The target is the bacterial ribonuclease VapC.

Target sequence: MRYIFDSYAFLTLLGNEGGAGRIAEILMDAEKGNAEVYITIVNYGEVLYILERERGLSAASQTIAVLDQLPIRVIDADRILTFAAAHIKALHTISYADAFVVALAQMKKGVVITGDPEFQKVTDIVNVEWIQSS

Starting minibinder sequence: MSDEKKERKESAKLLIELLARILKRAPPSMRPQIMALIQLWMDAAREGGDESGRDDRFHYRRAYRRARRRDRRRDQ

This is the structural model for those sequences.
């Protein structure tokens, strides 16, 4: 199974908030070689700047170094991915960052993992697994 | 213990187990940073019972929503 994380999913993991258990299961499956997990460099950068705003540069840098060790593939925003995301942004009223998530999910034929209700706007073009808080 | 507190403890155990597996394969220089992330998750699991009861905990979902409000203003 191929999973696409957005920034919401990653931040849920960091805070151990509702749905973090499901994210941990997915990452354990990936660690064991039974799943693939992806995030775009754009969404990973969103995690980084939020961390820097909230915790400062030093803490953000330390946290990213650990996140780099997780069984998650960070996908560069090359021309193909960027043009796919731009097309989605042109047709759907979602953020540009969310358009990258959707584009990658289409390219990987994967499932978006999120709790951000903005993705309700695109459930006709990608599969979404919603993280629920308890 | 409430169902929410039980769920948070169970997810923390899974997250710590994941990091323990990563520790075995990560460079030794990463050990302090990995332990810091474990401590962050342990602190989040202990919210409300740890200190004075003030809102000193870090809320990543609130930070996400703040960031997205700023982006929407620029997009509009």
């Amino acid at each position: 199974m191929r999973y696409i994380f957005d920034s919401y999913a990653f931040l849920t993991l960091l805070g151990n908030e509702g749905g973090a258990g499901r994210i941990a299961e997915i990452l354990m499956d990936a660690e064991k070689g039974n799943a693939e997990v992806y995030i775009t460099i754009v969404n990973y950068g969103e995690v980084l700047y939020i961390l820097e705003r909230e915790r400062g540069l030093s803490a953000a840098s330390q946290t990213i170094a650990v996140l780099d060790q997780l069984p998650i593939r960070v996908i560069d925003a090359d021309r193909i991915l960027t043009f796919a995301a731009a097309h989605i942004k042109a047709l759907h009223t979602i953020s540009y960052a969310d358009a990258f998530v959707v584009a990658l999910a289409q390219m990987k034929k994967g499932v978006v993992i999120t709790g951000d209700p903005e993705f309700q706007k695109v459930t006709d073009i990608v599969n979404v697994e919603w993280i629920q808080s308890s | 213990m409430s169902d929410e507190k039980k769920e948070r403890k169970e997810s923390a155990k899974l997250l710590i187990e994941l990091l323990a597996r990563i520790l075995k394969r990560a460079p030794p220089s990463m050990r302090p940073q990995i332990m810091a992330l474990i401590q962050l998750w342990m602190d989040a699991a202990r919210e409300g019972g740890d200190e004075s009861g003030r809102d000193d905990r870090f809320h990543y979902r609130r930070a996400y929503r703040r960031a997205r409000r700023r982006d929407r203003r620029r997009d509009q």

Nothing here is measured in the laboratory: all structures and all effects on binding are a model's predictions.

## Variant 1: R25F

R25, in the binder's first helix, forms a salt bridge with target E31 and a hydrogen bond to the backbone of target Q69. With R25F, predicted binding is weaker than for the starting design. Phenylalanine finds no lasting partner, although binder L18 gains a contact with target L70. The likely cost is the loss of polar links that a ring without charge or donor groups cannot make. The starting sequence remains the working design.

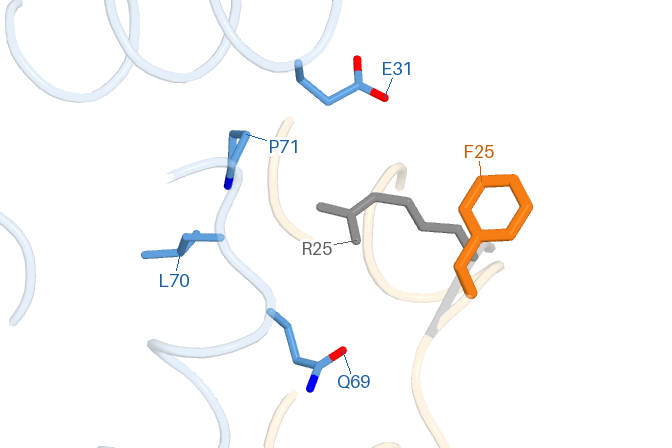
R25F beside target E31, Q69, L70 and P71, with the old side chain in gray, the new one in orange and target residues in blue. The close-ups each come from a single predicted structure, whose polar contacts are dashed; the discussion ignores those that don't recur across predictions.

## Variant 2: F58Q

In the binder's fourth helix, F58 lies against target E54 and R55. F58Q scores about level with the working design and is not kept. The glutamine hydrogen-bonds to the backbone of target S134, and binder H59 gains a hydrogen bond to target E54. These polar contacts may offset the lost aromatic packing.

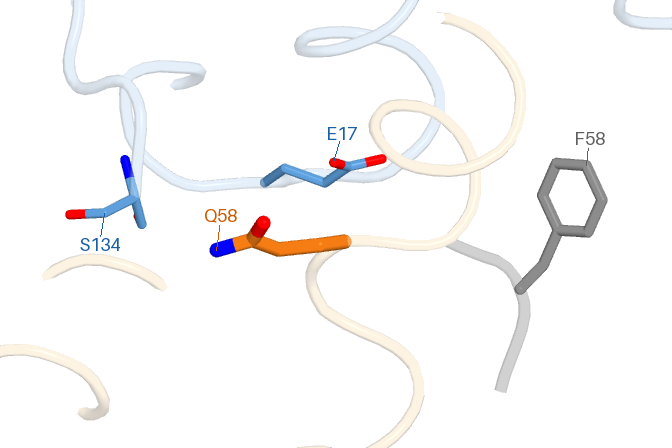
F58Q with target E17 and S134, the old binder laid onto the new pose.

## Variant 3: R61T

Binder R61, also in helix 4, nestles against the target, with hydrogen bonds to its Y8, T12 and G18 backbone, and both a salt bridge and a backbone hydrogen bond to its E17. R61T leaves predicted binding about the same. Threonine still touches target Y8, T12 and E17 and hydrogen-bonds to E17, while binder Y60 gains contact with target E54. The shorter side chain seems to preserve enough of the network to do without the charge. The working design keeps R61.

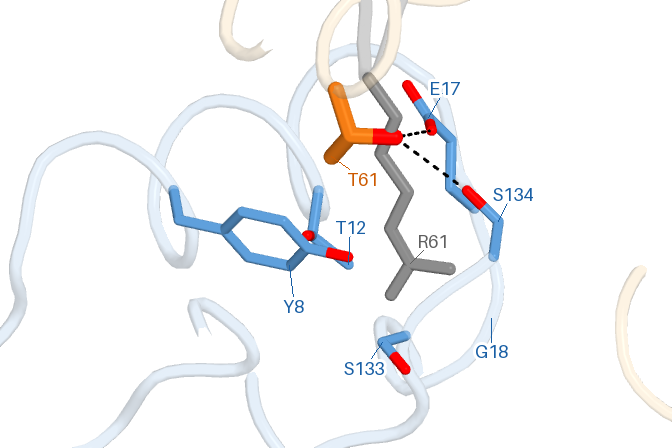
R61T among target Y8, T12, E17, G18, S133 and S134.

## Variant 4: A67K

The small A67 of binder helix 4 rests on target Y49 and I50. After A67K, the modelled interaction is essentially unchanged, and alanine stays. Lysine touches target Y49 and forms a salt bridge with target E46, but binder R68 loses its own bridge to E46. One ion pair appears simply to substitute for another.

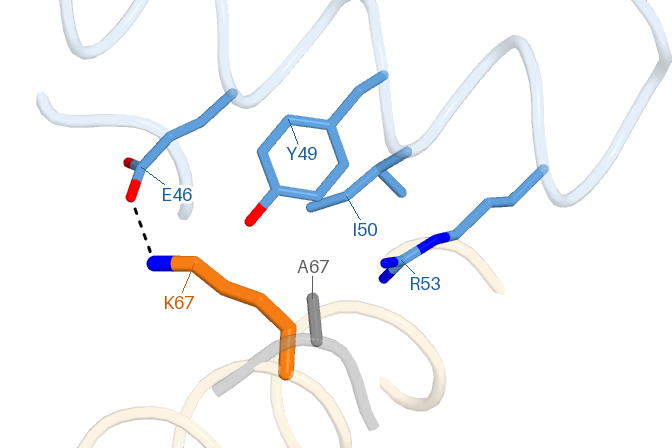
A67K with target E46, Y49, I50 and R53.

## Variant 5: E4Q

E4, near the start of binder helix 1, has no persistent contact with the target. E4Q, which removes its charge, scores about the same as the working design and is set aside. Glutamine is equally unengaged, which probably explains the indifference.

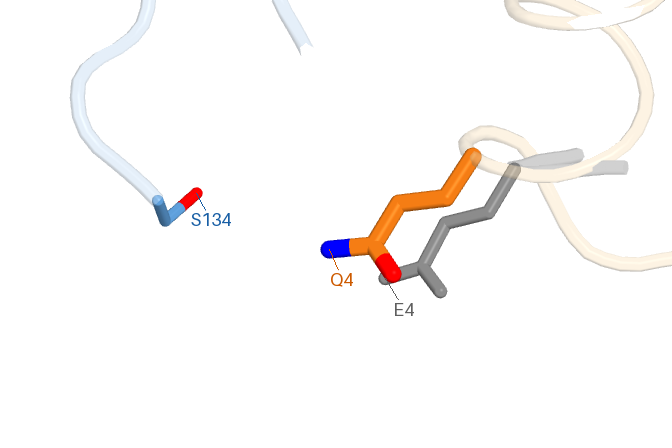
E4Q with target S134.

## Variant 6: E4V

E4V exchanges the same free glutamate for a branched hydrophobic residue. Predicted binding holds about steady, and the replacement is not adopted. Valine finds no partner. Elsewhere, binder R61 gains a hydrogen bond to the backbone of target S133, binder F58 loses contact with target E54, and binder Y60 loses its backbone hydrogen bond to target E17. These shifts seem either minor or mutually cancelling.

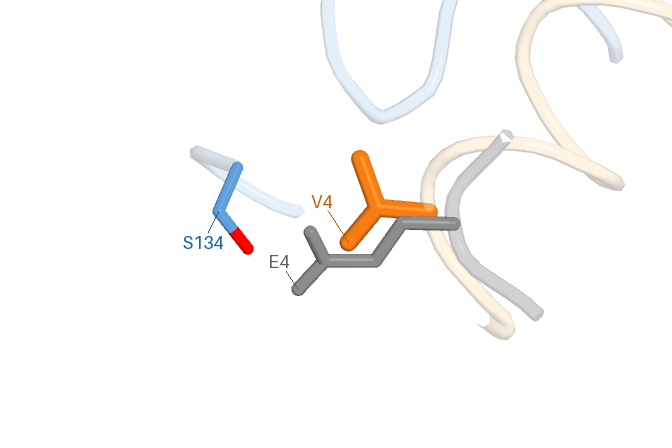
E4V with target S134.

## Variant 7: R66V

R66 in binder helix 4 makes a salt bridge with target E54. The R66V variant is about as good a predicted binder as the working design, although valine has no regular contact with the target. The bridge therefore seems to contribute little, as is common for ion pairs that compete with water. R66 is retained.

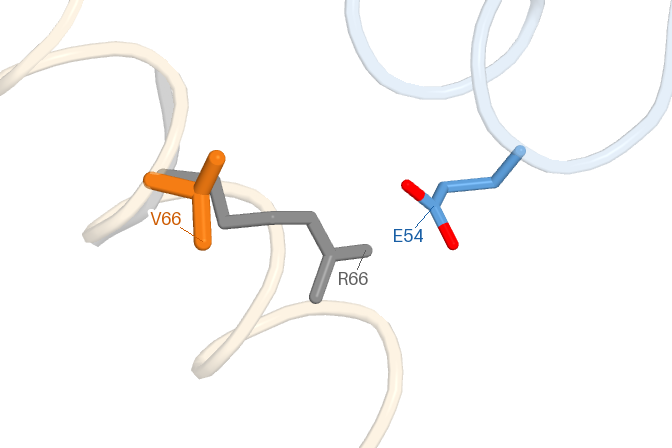
R66V with target E54.

## Variant 8: L14Y

Binder L14, in helix 1, only grazes target G21, A24 and E25. L14Y is predicted to bind more weakly and is dropped. Yet tyrosine sits against target A24 and E25, binder E7 gains a hydrogen bond to the backbone of target G19, and binder L18 reaches target P71. The added contacts do not explain the decline; possibly a rigid ring is awkward to fit against this target helix.

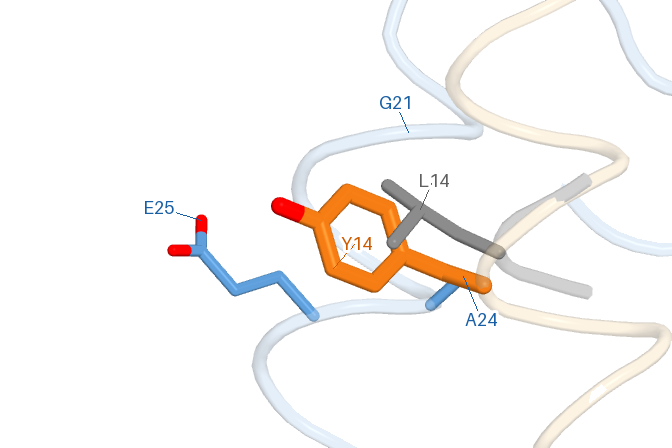
L14Y beside target G21, A24 and E25.

## Variant 9: L18W

L18 of binder helix 1 is seated against target L27, M28 and E31. L18W scores far below the working design. The complex can no longer be modelled reliably, so no new contacts can be assigned. A plausible reading is that the bulky indole does not fit a space suited to leucine and disturbs the seating of the helix. Leucine stays.

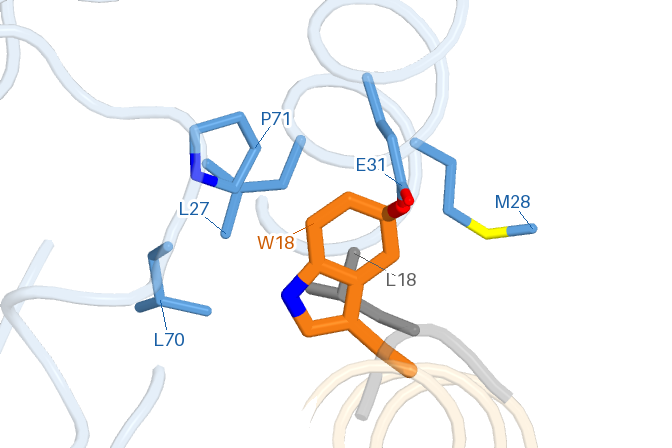
L18W with target L27, M28, E31, L70 and P71.

## Variant 10: L14F

L14F puts a ring without a hydroxyl where the binder's leucine brushes target G21, A24 and E25. The modelled interaction gets weaker, and the variant is discarded. Phenylalanine makes only glancing contact with target A24 and M28. Since tyrosine also weakens predicted binding, aromatic size or shape is a likelier cause than the hydroxyl.

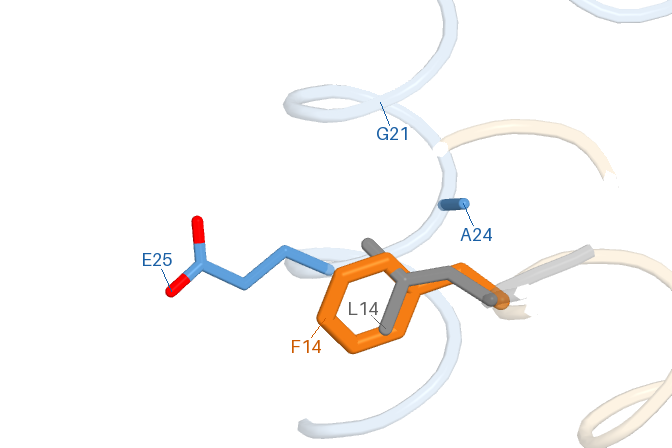
L14F beside target G21, A24 and E25.

## Variant 11: A26V

A26, in the loop after binder helix 1, is just within reach of target Q69. A26V makes no appreciable difference to predicted binding and is not carried forward. Valine leans more fully on Q69, but a little extra contact with a polar side chain is probably worth little.

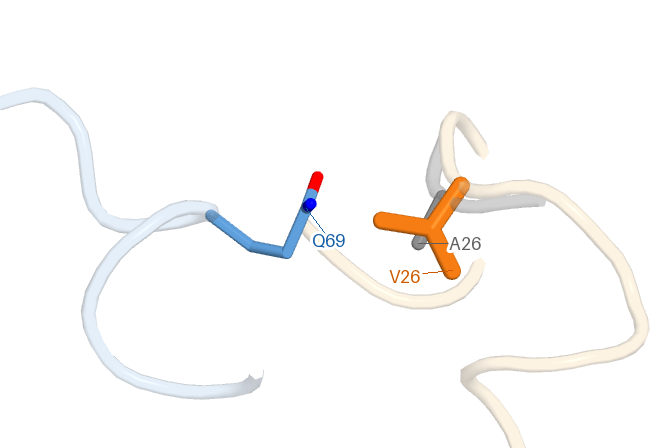
A26V with target Q69.

## Variant 12: R25E

R25E reverses the charge of the binder arginine that pairs with target E31 and hydrogen-bonds to the backbone of target Q69. The result is a poorer predicted binder, so R25 remains. Both links vanish, and the glutamate sits close to the negative charge of E31. Repulsion may contribute, but neutral phenylalanine also scores below arginine here, which points to the lost links as the shared cause.

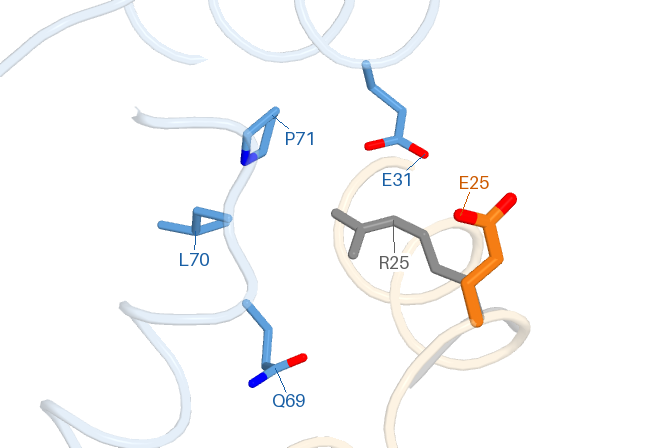
R25E beside target E31, Q69, L70 and P71.

## Variant 13: A67M

A67M places a long, uncharged side chain where the binder's alanine meets target Y49 and I50. It scores on a par with the working design and is not kept. Methionine retains those neighbours and adds target E46, while binder R68 loses its salt bridge to E46. As with lysine, a longer residue here seems to gain contact at the expense of R68.

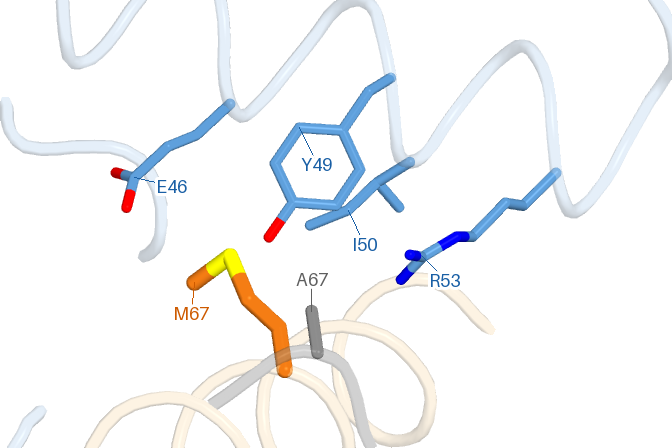
A67M with target E46, Y49, I50 and R53.

## Variant 14: E7H

In the working design, E7 of helix 1 does not engage the target consistently. With E7H, predicted binding is much as before. Histidine also goes without a partner, suggesting that the position contributes little to recognition. The glutamate stays.

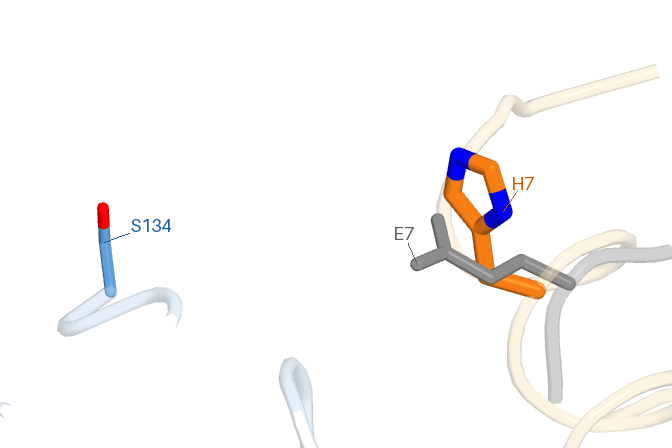
E7H with target S134.

## Variant 15: E4L

E4L gives the binder a leucine in place of its unpaired E4. The modelled interaction is about as strong as before, and the working design is unchanged. Leucine makes no lasting contact, though binder E7 gains a hydrogen bond to the backbone of target G19. Glutamine, valine and leucine thus behave alike, as expected of a position outside the interface.

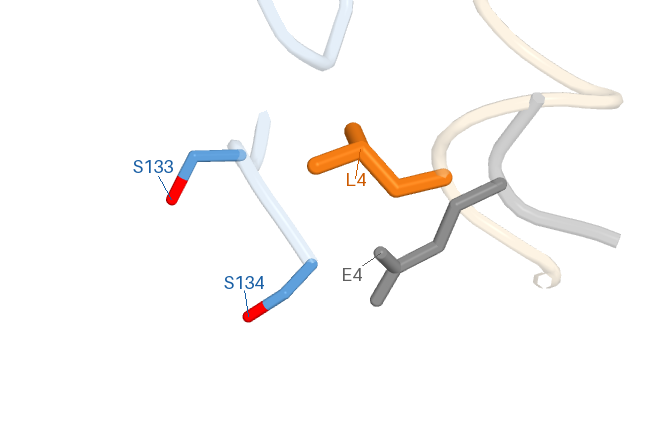
E4L with target S133 and S134.

## Variant 16: A45S

A45, in binder helix 2, has only marginal contact with target N16. A45S scores neither clearly above nor below the working design and is set aside. Serine establishes no stable interaction with the target, and the alanine contact was probably too faint to be missed.

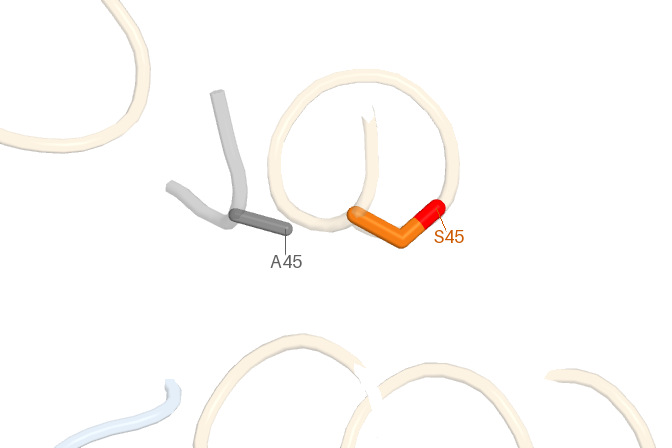
A45S with the old binder laid onto the new pose and no target residue near enough to be drawn.

## Variant 17: L37M

L37 in binder helix 2 makes a hydrophobic contact with target V66. L37M is predicted to bind more tightly and becomes the working design. In this model the methionine only skims target L14; binder R21 also loses contact with target E31, and binder R68 its hydrogen bond to target S95. These contacts do not account for the gain. An unbranched, flexible side chain may adapt more easily to the surface, but that is conjecture.

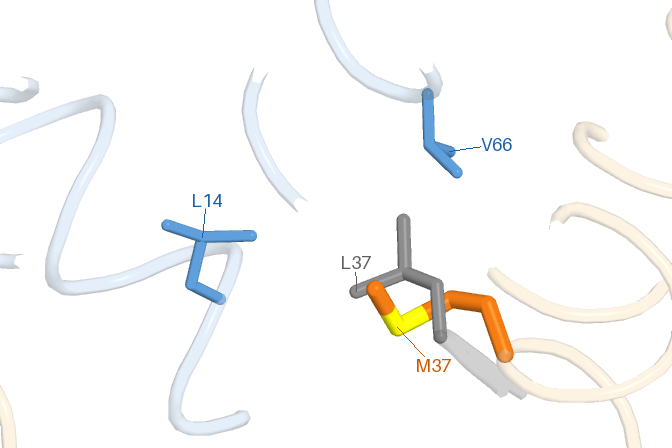
L37M with target L14 and V66.

## Variant 18: L15F

In the working design, which now carries M37, L15 of helix 1 touches target L13, N16 and A24. With L15F, predicted binding is stronger, and the replacement is kept. The ring lies against target L13. Nearby, binder S11 trades its hydrogen bond with target N16 for one to the backbone of target G21, binder L14 settles against target E25, and binder R21 regains target E31. Because phenylalanine adds no partner of its own, the benefit may come from a small resettling of helix 1.

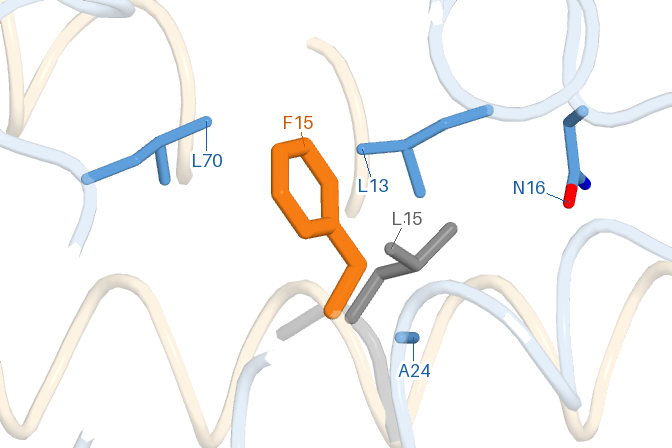
L15F among target L13, N16, A24 and L70.

## The resulting design

The best design is L15F+L37M. It scores far above the starting design, and its interface is predicted with confidence. In this complex, binder M37 rests on target V66 and binder R68 again hydrogen-bonds to target S95.

Final sequence: MSDEKKERKESAKLFIELLARILKRAPPSMRPQIMAMIQLWMDAAREGGDESGRDDRFHYRRAYRRARRRDRRRDQ

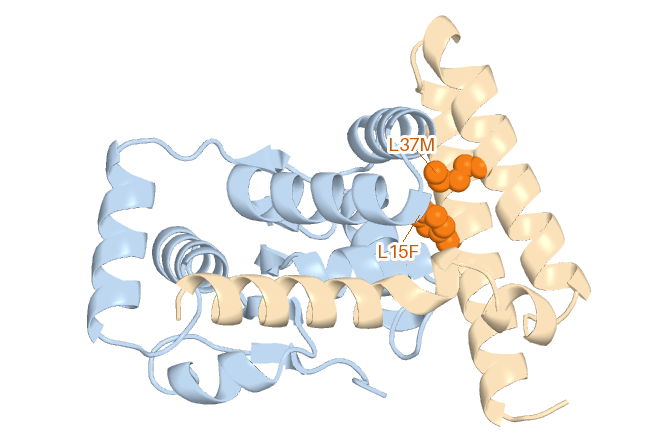
The whole final complex, with the target in pale blue, the binder in pale orange and the side chains changed by L15F+L37M as orange spheres.

## What VapC asks of a binder

Along binder helices 1 and 2, the predictions favor hydrophobic side chains matched to each site: phenylalanine at 15 against target L13, leucine at 18 against target L27 and M28, and methionine at 37 near target V66. Binder I22, M30, I34 and W41 extend this surface, though none was varied. At position 25 they favor arginine, which serves both target E31 and the backbone of target Q69.

Helix 4 supplies a more polar contact area. Binder Y60 and Y64 combine packing against target L11 with hydrogen bonds to target R55 and D116, respectively, and binder R68 meets the acidic target residues E46, D98 and D116. Their importance is inferred from modelled contacts alone. Binder positions 58, 61, 66 and 67 accept the replacements tried without predicted gain, as do the peripheral positions 4, 7, 26 and 45.

The predictions argue against tyrosine or phenylalanine at binder position 14, against giving up the polar links of R25, and most strongly against tryptophan at 18. They favor aromatic bulk only in the right place: the same change from leucine to phenylalanine weakens predicted binding at position 14 and strengthens it at 15.